Learning from a modelled minibinder on an archaeal Ig-like domain

The surface covered by the binder lies mostly on strands and loops from the early part of the target chain, joined by a few residues from much further along. It is largely greasy, with leucine, isoleucine, phenylalanine and tyrosine side chains, but it also has exposed backbone, a few acidic side chains and an arginine. A binder therefore has to supply both hydrophobic contact and well-placed polar groups.

The target is a bacterial Ig-like domain-containing protein from Lokiarchaeum sp., and the sequence shown may be one domain of it. The binder is a minibinder of 89 residues. Every structure and every effect on binding described here was computed; none was measured.

Target sequence: MKDIVNPAIIIYLPLEDGIFGNTPPGFNISITEVNLDSTWYTIQGNVTQYPLTGTIGTIDQDAWNAALEGQITIIFYAQDRAGNIGTETVIVIKRIPSQPSIPGYNMYLLYGIVFIGLIITLQKKHKS

Starting binder sequence: EEGPYYIELIIKNKNLPEDEQYEPKRLETKPEGNILKKRLSKKGRLTKKEAEEKVKDFFKRVVGEPTEEPVEVPGQGFTILEYKIVEEN

In silico complex, binder last:
């Protein structure tokens, strides 16, 4: 029996150009194939194949940690027992903030400026 | 009655600071702080009914039930604030 139809993959998540930090993207896909043999994904064009244990999961943390900032290509693969391979691709963005956007960081800079100003002011009053 | 439609999500992405923008692909809208517009459907044009069905399927698939309320999408670092079915000119 010939099976000439490749497995069909639909990627629901991650969304195209989704933005992620240090936490790897979760994925949610569907695979349609009656004779499915194996499923895996690759990341950033590396040859390492990461087996899928389910259609909902999370990209491998070590693979994500090793990925460079910028556009990250994730390709999902599904192979049937006849050897046909279906693929589907999503590109996401890995972005590690260079500094925190929390007020605490800005507060250190602000306190530093105020402290210097106070010292200058006290020195002027003392001199008089 | 015949107008190409696509689905636009308005999302809040916690991986973007409110005072900083990341520029998406050229054909998508420029973000305003940590709020982005994302086109849900892939290429191709949809009837209005197809778009309504596709958005319903998407929410059912990724959050477990259809909803029009703002919802955090697990494992993605964003909250969907709203969606629009938009006619492409």

In the starting model, binder Phe58, Val62, Val73 and Gln76 lay against target Leu13, and Phe58 and Phe78 against target Leu15. Binder Asn13 and Asn15 hydrogen-bonded to the backbone of target Ile19, while binder Glu20 formed a salt bridge with target Arg95. Binder Arg61 met target Tyr12, Asn28 and Ile29. This design was the first reference. Each step below was judged against the reference of the moment, which changed only when a step was carried forward.

The first step put histidine in place of Arg61, in the binder's second helix. Predicted affinity was essentially unchanged, and the reference stayed as it was. Arg61 had rested on target Tyr12 and used its side chain to hydrogen-bond with Asn28 and the backbone of Ile29. His61 lost those side-chain bonds but kept the contact with Tyr12 and its own backbone bond to Asn28. Those surviving contacts, with new ones from binder Lys42 to target Glu88 and Thr89, may have balanced the loss.

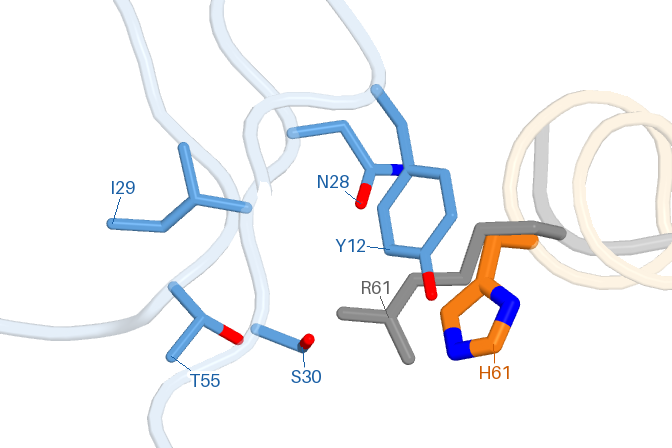
Histidine in place of Arg61 near target Tyr12, Asn28 and Ile29, with the old side chain in gray, the new one in orange and the target's residues in blue. These views use one predicted model apiece and draw its polar contacts as dashes; the text counts only contacts that most of the models share.

Next came phenylalanine in place of Gln76, in a binder loop. This substitution was predicted to impair binding, and it was not kept. The Gln76 side chain had touched target Leu13, Pro14 and Phe20 while hydrogen-bonding to the backbone of Gly26. Phe76 lay against Leu13, Gly26 and Phe27, but the pose shifted and binder Asn15 lost its contacts with Ile19. A likely reason is that phenylalanine, though greasy enough for Leu13, cannot replace the side-chain hydrogen bond.

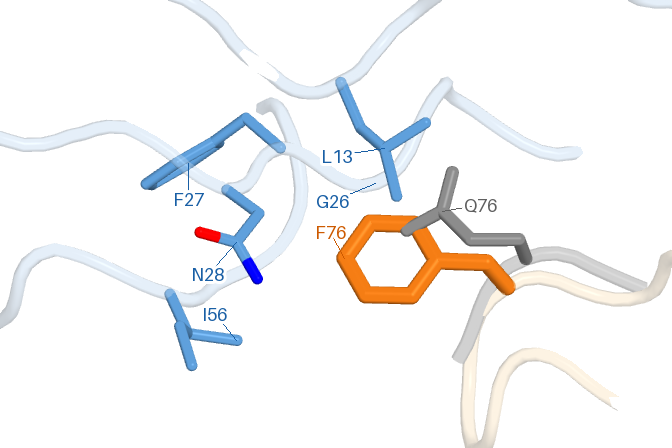
Phenylalanine in place of Gln76 near target Leu13, Gly26 and Phe27, with the old binder laid onto the new pose.

The following step combined tyrosine in place of Asn15, in a loop, with isoleucine in place of Tyr22, on the second strand. The pair left predicted affinity about level, so the reference stood. Tyr15 still lay against target Ile19 and Phe20 and reached Gly21, but the side-chain bond to the backbone of Ile19 was gone. Ile22 no longer held the contacts Tyr22 had made with Ile19, Ile93 and Arg95. Added aromatic surface at position 15 may have offset these losses, though the two substitutions cannot be separated.

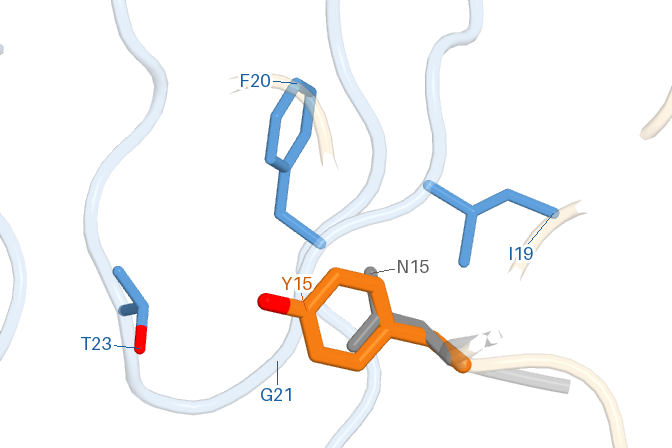
Tyrosine in place of Asn15 near target Ile19, Phe20 and Gly21.

Position 76 was then revisited, with leucine in place of Gln76. Predicted affinity fell by a large margin, and the substitution was dropped. The model did not settle on a trustworthy arrangement, so its new contacts cannot be read. What is certain is that leucine's side chain cannot hydrogen-bond as glutamine's did to the backbone of target Gly26, and that loss is a plausible part of the decline.

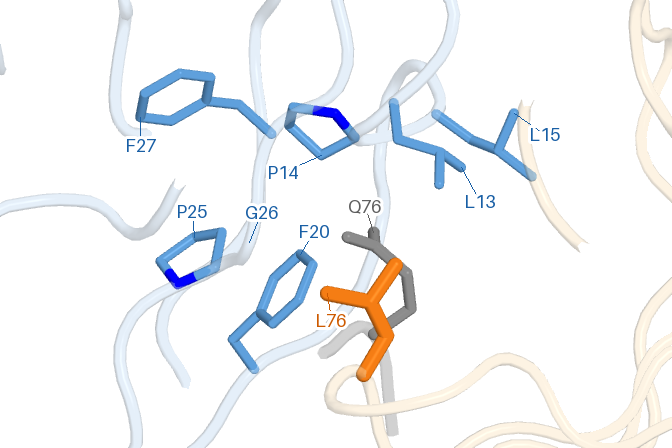
Leucine in place of Gln76 around target Leu13, Phe20 and Gly26, with the variant laid onto the earlier design's pose.

Another paired step placed proline in place of Glu20, in a loop, and glutamate in place of Asp57, in the second helix. The modelled interface neither improved nor deteriorated appreciably, and the reference was retained. Pro20 gave up the salt bridge to target Arg95, and binder Leu16 lost its contact with that arginine too. Meanwhile Glu57, one carbon longer than aspartate, hydrogen-bonded to target Tyr12 and lay against it. The gain at Tyr12 may have compensated for the loss at Arg95.

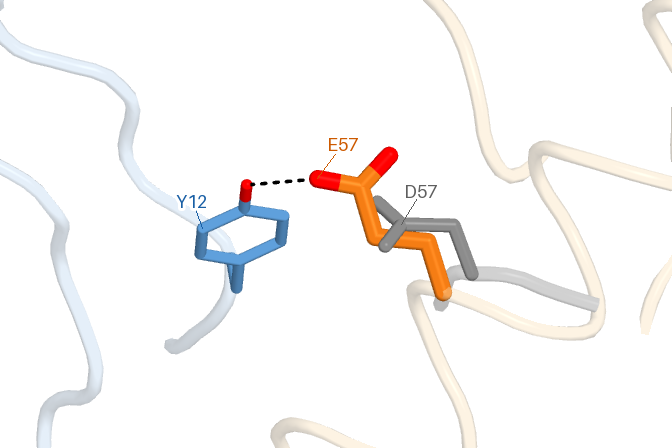
Glutamate in place of Asp57 beside target Tyr12.

Phenylalanine in place of Asn13, on the first strand, was next tested together with alanine in place of Lys38, in the first helix. Predicted affinity decreased, and neither substitution was kept. Asn13 had hydrogen-bonded to the backbone of target Ile19, and Lys38 to that of Glu16; neither replacement side chain can make such a bond. The pose moved, and binder Asn15 also lost its hold on Ile19 and Phe20. Missing polar contacts probably contributed, but the share of each substitution is unknown.

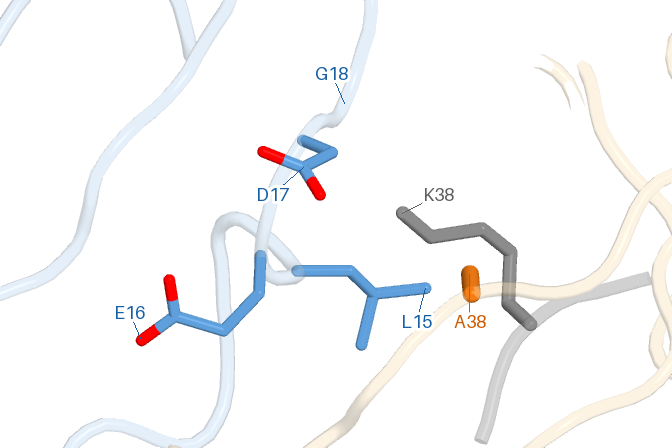
Alanine in place of Lys38 near target Leu15, Glu16 and Asp17.

The next step returned to the first helix, with asparagine in place of Lys38. This substitution was predicted to improve binding, and it was carried forward into a new reference. Asn38 kept the side-chain hydrogen bond to the backbone of target Glu16 and also lay against Leu15. Binder Leu9 gained contact with Leu15, while Asp57 and Phe58 gained contact with Tyr12. A shorter, neutral side chain that remains polar may suit this spot better than lysine's long charged one.

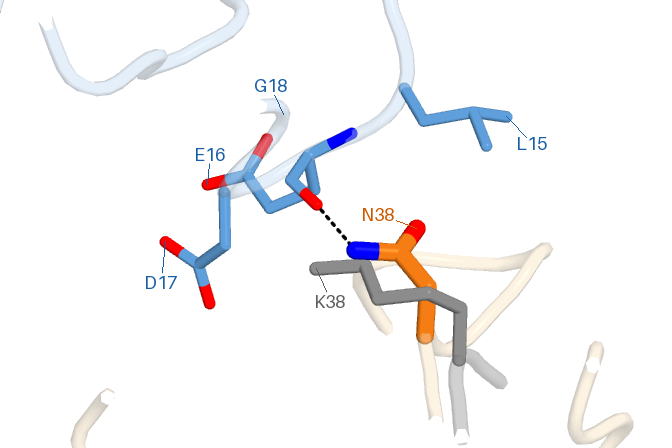
Asparagine in place of Lys38 near target Leu15, Glu16 and Asp17.

With Asn38 in place, histidine was again tried in place of Arg61. Predicted affinity again held about steady, and Arg61 remained. His61 touched target Tyr12 and made a backbone bond to Asn28, but lacked arginine's side-chain bonds to Asn28 and the backbone of Ile29. Binder Asn15 also lost its packing on Ile19. The repeat suggests that the arginine side chain's hydrogen bonds add little to the prediction while contact with Tyr12 survives.

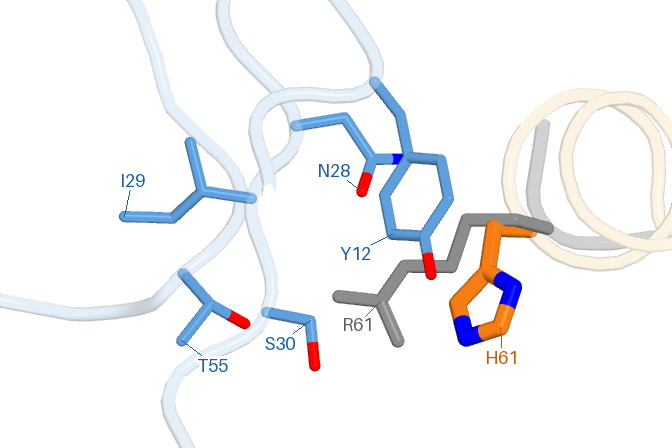
Histidine in place of Arg61, on the design carrying Asn38, near target Tyr12, Asn28 and Ile29.

Tyrosine in place of Pro24, on the second strand, followed. It made little difference to predicted affinity, and the reference did not change. Pro24 had grazed target Ile93; Tyr24 had no lasting contact with the target. The pose nevertheless shifted, and neighbouring binder Lys25 gained side-chain hydrogen bonds to the backbone of Glu16 and Asp17. Contacts from binder Leu9 and Asn38 to Leu15, and from Asn15 to Ile19, were lost, so gains and losses may have cancelled.

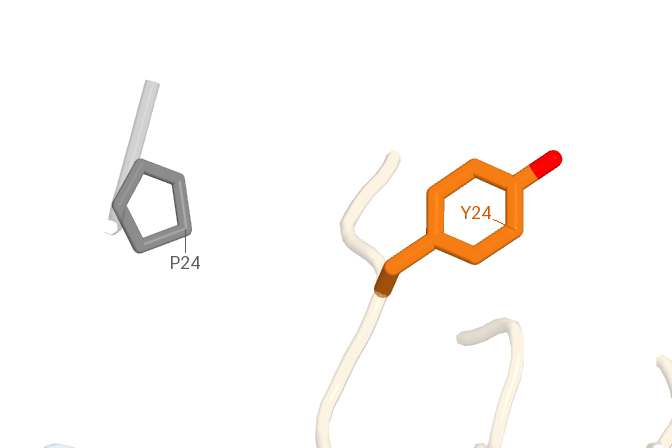
Tyrosine in place of Pro24, with the old binder laid onto the new pose and no target residue close enough to be drawn.

The next substitution was isoleucine in place of Phe58, in the second helix. Predicted affinity dropped sharply, and Phe58 stayed. Phe58 had lain against target Tyr12, Leu13 and Leu15, whereas Ile58 kept no lasting contact with any of them. The pose shifted, and Asn38 lost its contacts with Leu15 and Glu16. Lys25 gained the same two backbone bonds as in the previous step, yet they did not make up the deficit. Isoleucine is greasy too, so the smaller size and missing ring are the likelier problem.

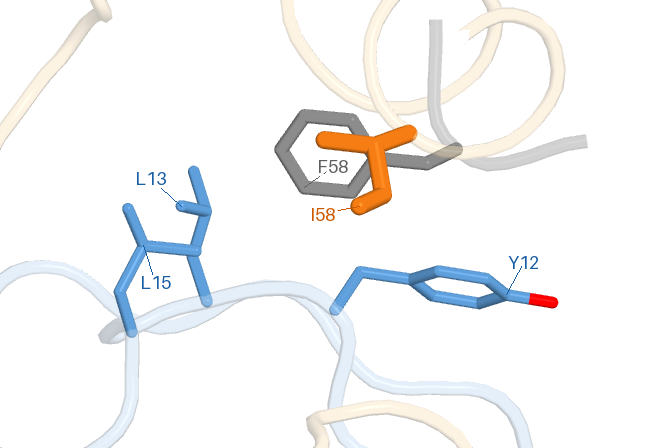
Isoleucine in place of Phe58 near target Tyr12, Leu13 and Leu15.

Two neighbours in the second helix were then changed together: asparagine in place of Arg61 and glutamate in place of Val62. Binding was predicted to be severely impaired, and the reference was kept. Asn61 retained contact with target Tyr12 and a backbone bond to Asn28. Glu62 touched Tyr12, Leu13 and Asn28 and even hydrogen-bonded to Asn28, where Val62 had simply lain against Leu13. Placing a charge against greasy Leu13 may have cost more than the new bond returned, but the blame cannot be divided between the two.

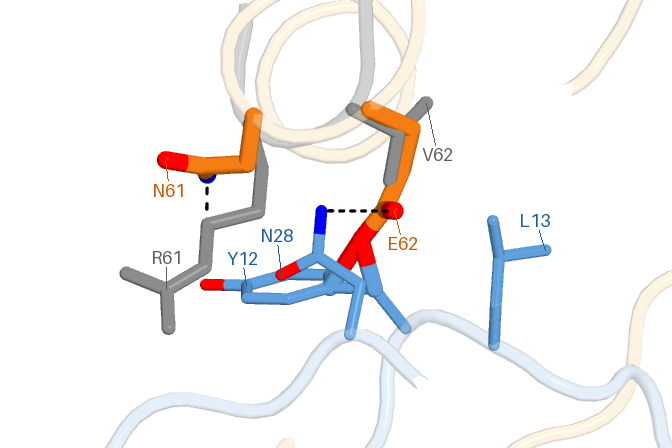
Asparagine in place of Arg61 and glutamate in place of Val62 near target Tyr12, Leu13 and Asn28, with the old binder laid onto the new pose.

Tyrosine in place of Pro24 then reappeared, this time with leucine in place of Pro66, in a loop. Predicted affinity rose, and both substitutions entered the new reference. Neither Tyr24 nor Leu66 had a lasting contact with the target. The pose shift, the new Lys25 bonds to the backbone of Glu16 and Asp17, and the lost contacts matched those seen with Tyr24 alone, which had brought no clear gain. The contacts therefore do not explain the improvement; it appeared only when Leu66 was added, perhaps through an effect within the binder.

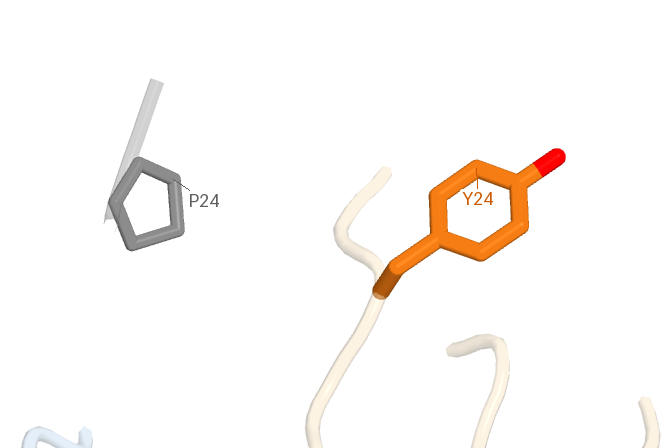
Tyrosine in place of Pro24, from the step that also changed Pro66, with the old binder laid onto the new pose and no target residue close enough to be drawn.

On this new reference, leucine in place of Glu28 was paired with aspartate in place of Gly75, both in loops. The modelled interface deteriorated, and the pair was rejected. Glu28 had rested against target Glu16, while Leu28 made only marginal contact with Leu15. Asp75 preserved the backbone-to-backbone bond with Gly26. The pose shifted and Lys25 lost both its bonds, to Glu16 and Asp17, which may account for part of the decline; the separate contributions remain unclear.

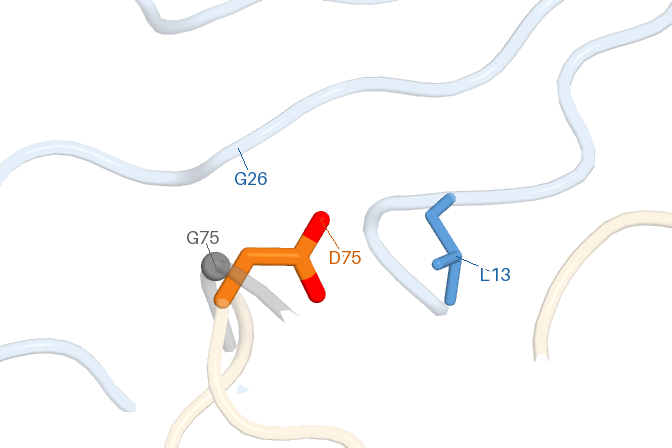
Aspartate in place of Gly75 near target Leu13 and Gly26.

Valine in place of Glu23, on the second strand, and leucine in place of Phe78, on the third, were tested together. Predicted affinity declined, and the reference held. Phe78 had lain firmly against target Leu15, but Leu78 met it only weakly. Glu23 had made slight contact with Ile19, which Val23 did not maintain. Binder Leu16 also lost contact with Arg95, and Lys25 its bond to Asp17. Less greasy surface against Leu15 is a reasonable partial explanation, with the effect of Val23 unresolved.

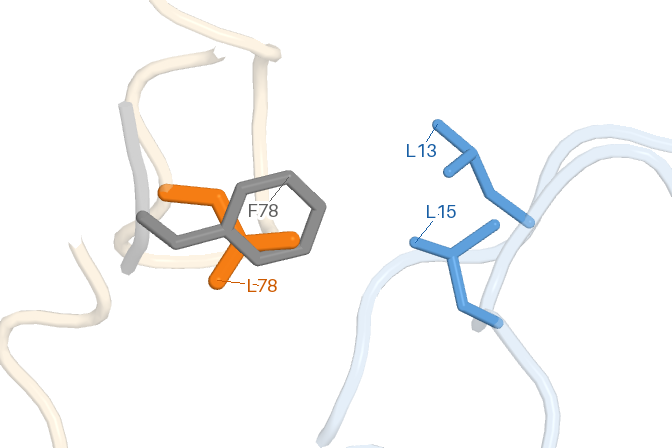
Leucine in place of Phe78 near target Leu13 and Leu15.

Position 58 came up once more, with glutamate in place of Phe58. The prediction was again a large loss of affinity, and the substitution was discarded. Glu58 kept only slight contact with target Tyr12 and none with Leu13 or Leu15. Binder Leu36 moved into contact with Tyr12 and Leu15, but this did not compensate. A charged side chain is poorly suited to replace an aromatic one beside two leucines.

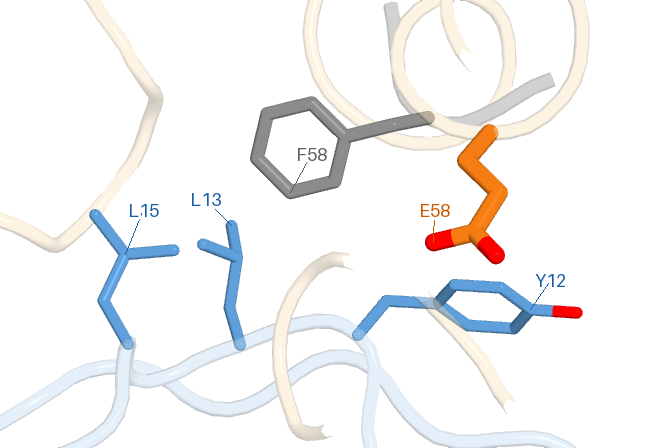
Glutamate in place of Phe58 near target Tyr12, Leu13 and Leu15.

Another step joined aspartate in place of Glu32, in a loop, with lysine in place of Arg61. Predicted affinity was roughly the same, and the reference was left alone. Neither Glu32 nor Asp32 had a lasting target contact. Lys61 lay against target Tyr12 and Asn28 and kept the backbone bond to Asn28, but lost arginine's side-chain bonds to Asn28 and the backbone of Ile29. Retained contact with Tyr12 may again have been enough.

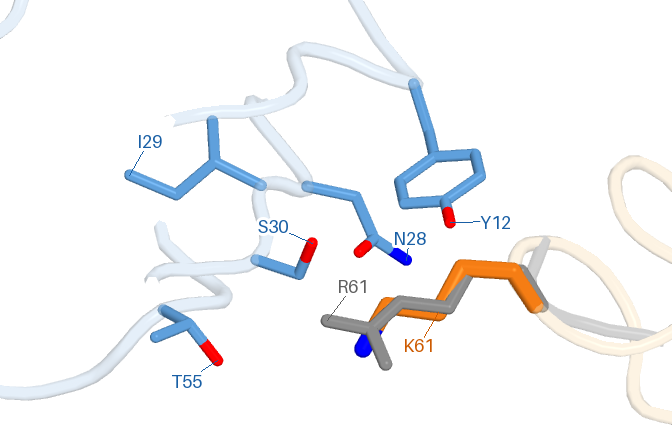
Lysine in place of Arg61 near target Tyr12, Asn28 and Ile29.

Arginine in place of Glu28 was then tried in the loop after the second strand. It brought no clear change in predicted affinity and was not adopted. Where Glu28 had rested against target Glu16, Arg28 formed salt bridges with Glu16 and Glu88 and hydrogen-bonded to the backbone of Thr89. Lys25, however, lost its bond to the backbone of Glu16. The opposite charge suits this acidic patch, but that loss may have offset part of the benefit.

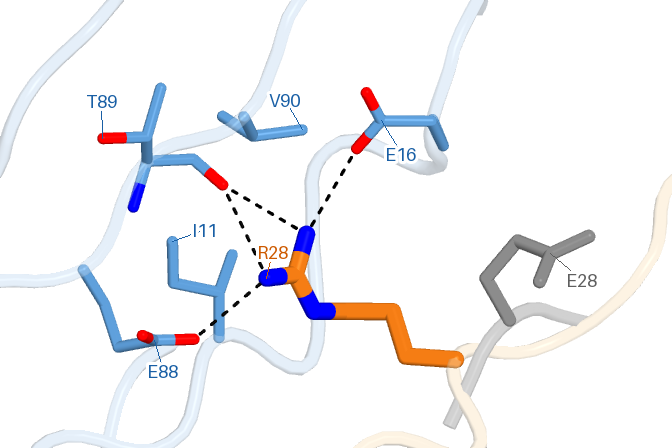
Arginine in place of Glu28 near target Glu16, Glu88 and Thr89.

That leaves the reference with Asn38, Tyr24 and Leu66 as the best design overall. Its predicted affinity was far higher than that of the starting design.

Final binder sequence: EEGPYYIELIIKNKNLPEDEQYEYKRLETKPEGNILKNRLSKKGRLTKKEAEEKVKDFFKRVVGELTEEPVEVPGQGFTILEYKIVEEN

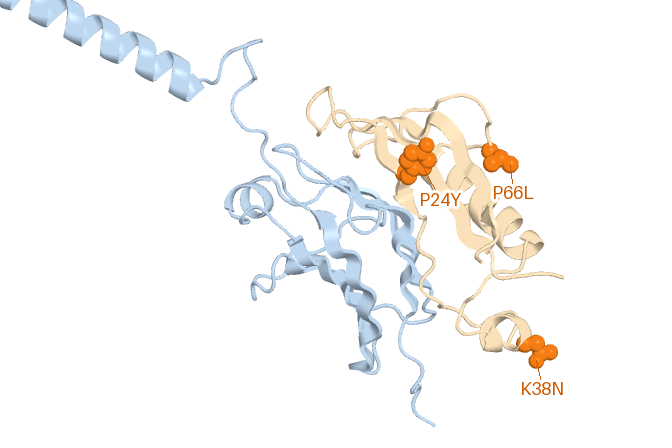
The whole final complex, with the target in pale blue, the binder in pale orange and the side chains that differ from the start as orange spheres.

Taken together, the predictions favor a binder that places a large aromatic side chain at position 58, against target Tyr12, Leu13 and Leu15. Both isoleucine and glutamate there were predicted to be very costly. Phenylalanine at 78 and valine at 62 appear to serve the same greasy patch, although their replacements were tested only alongside other substitutions. Charge facing Leu13 is best avoided.

Position 76 seems to need a side chain that can touch Leu13 and also hydrogen-bond to the backbone of Gly26. Glutamine did both, and neither phenylalanine nor leucine was an adequate substitute. At position 38, a short polar side chain was favored: asparagine outperformed lysine in the prediction, though its contact with Leu15 did not survive the later pose shift. Asparagine at 13 remains a sensible choice for the backbone of Ile19, with the doubt that its replacement was tested only in a pair.

Position 61 is more forgiving, since arginine, histidine and lysine gave similar predictions and all touched Tyr12; asparagine was never tested there alone. Near Glu16 and Glu88, a positive side chain at 28 was tolerated but brought no clear gain, so an added salt bridge should not be assumed to help. Finally, Tyr24 and Leu66 are best kept together: their predicted benefit came as a pair, without a direct contact to explain it.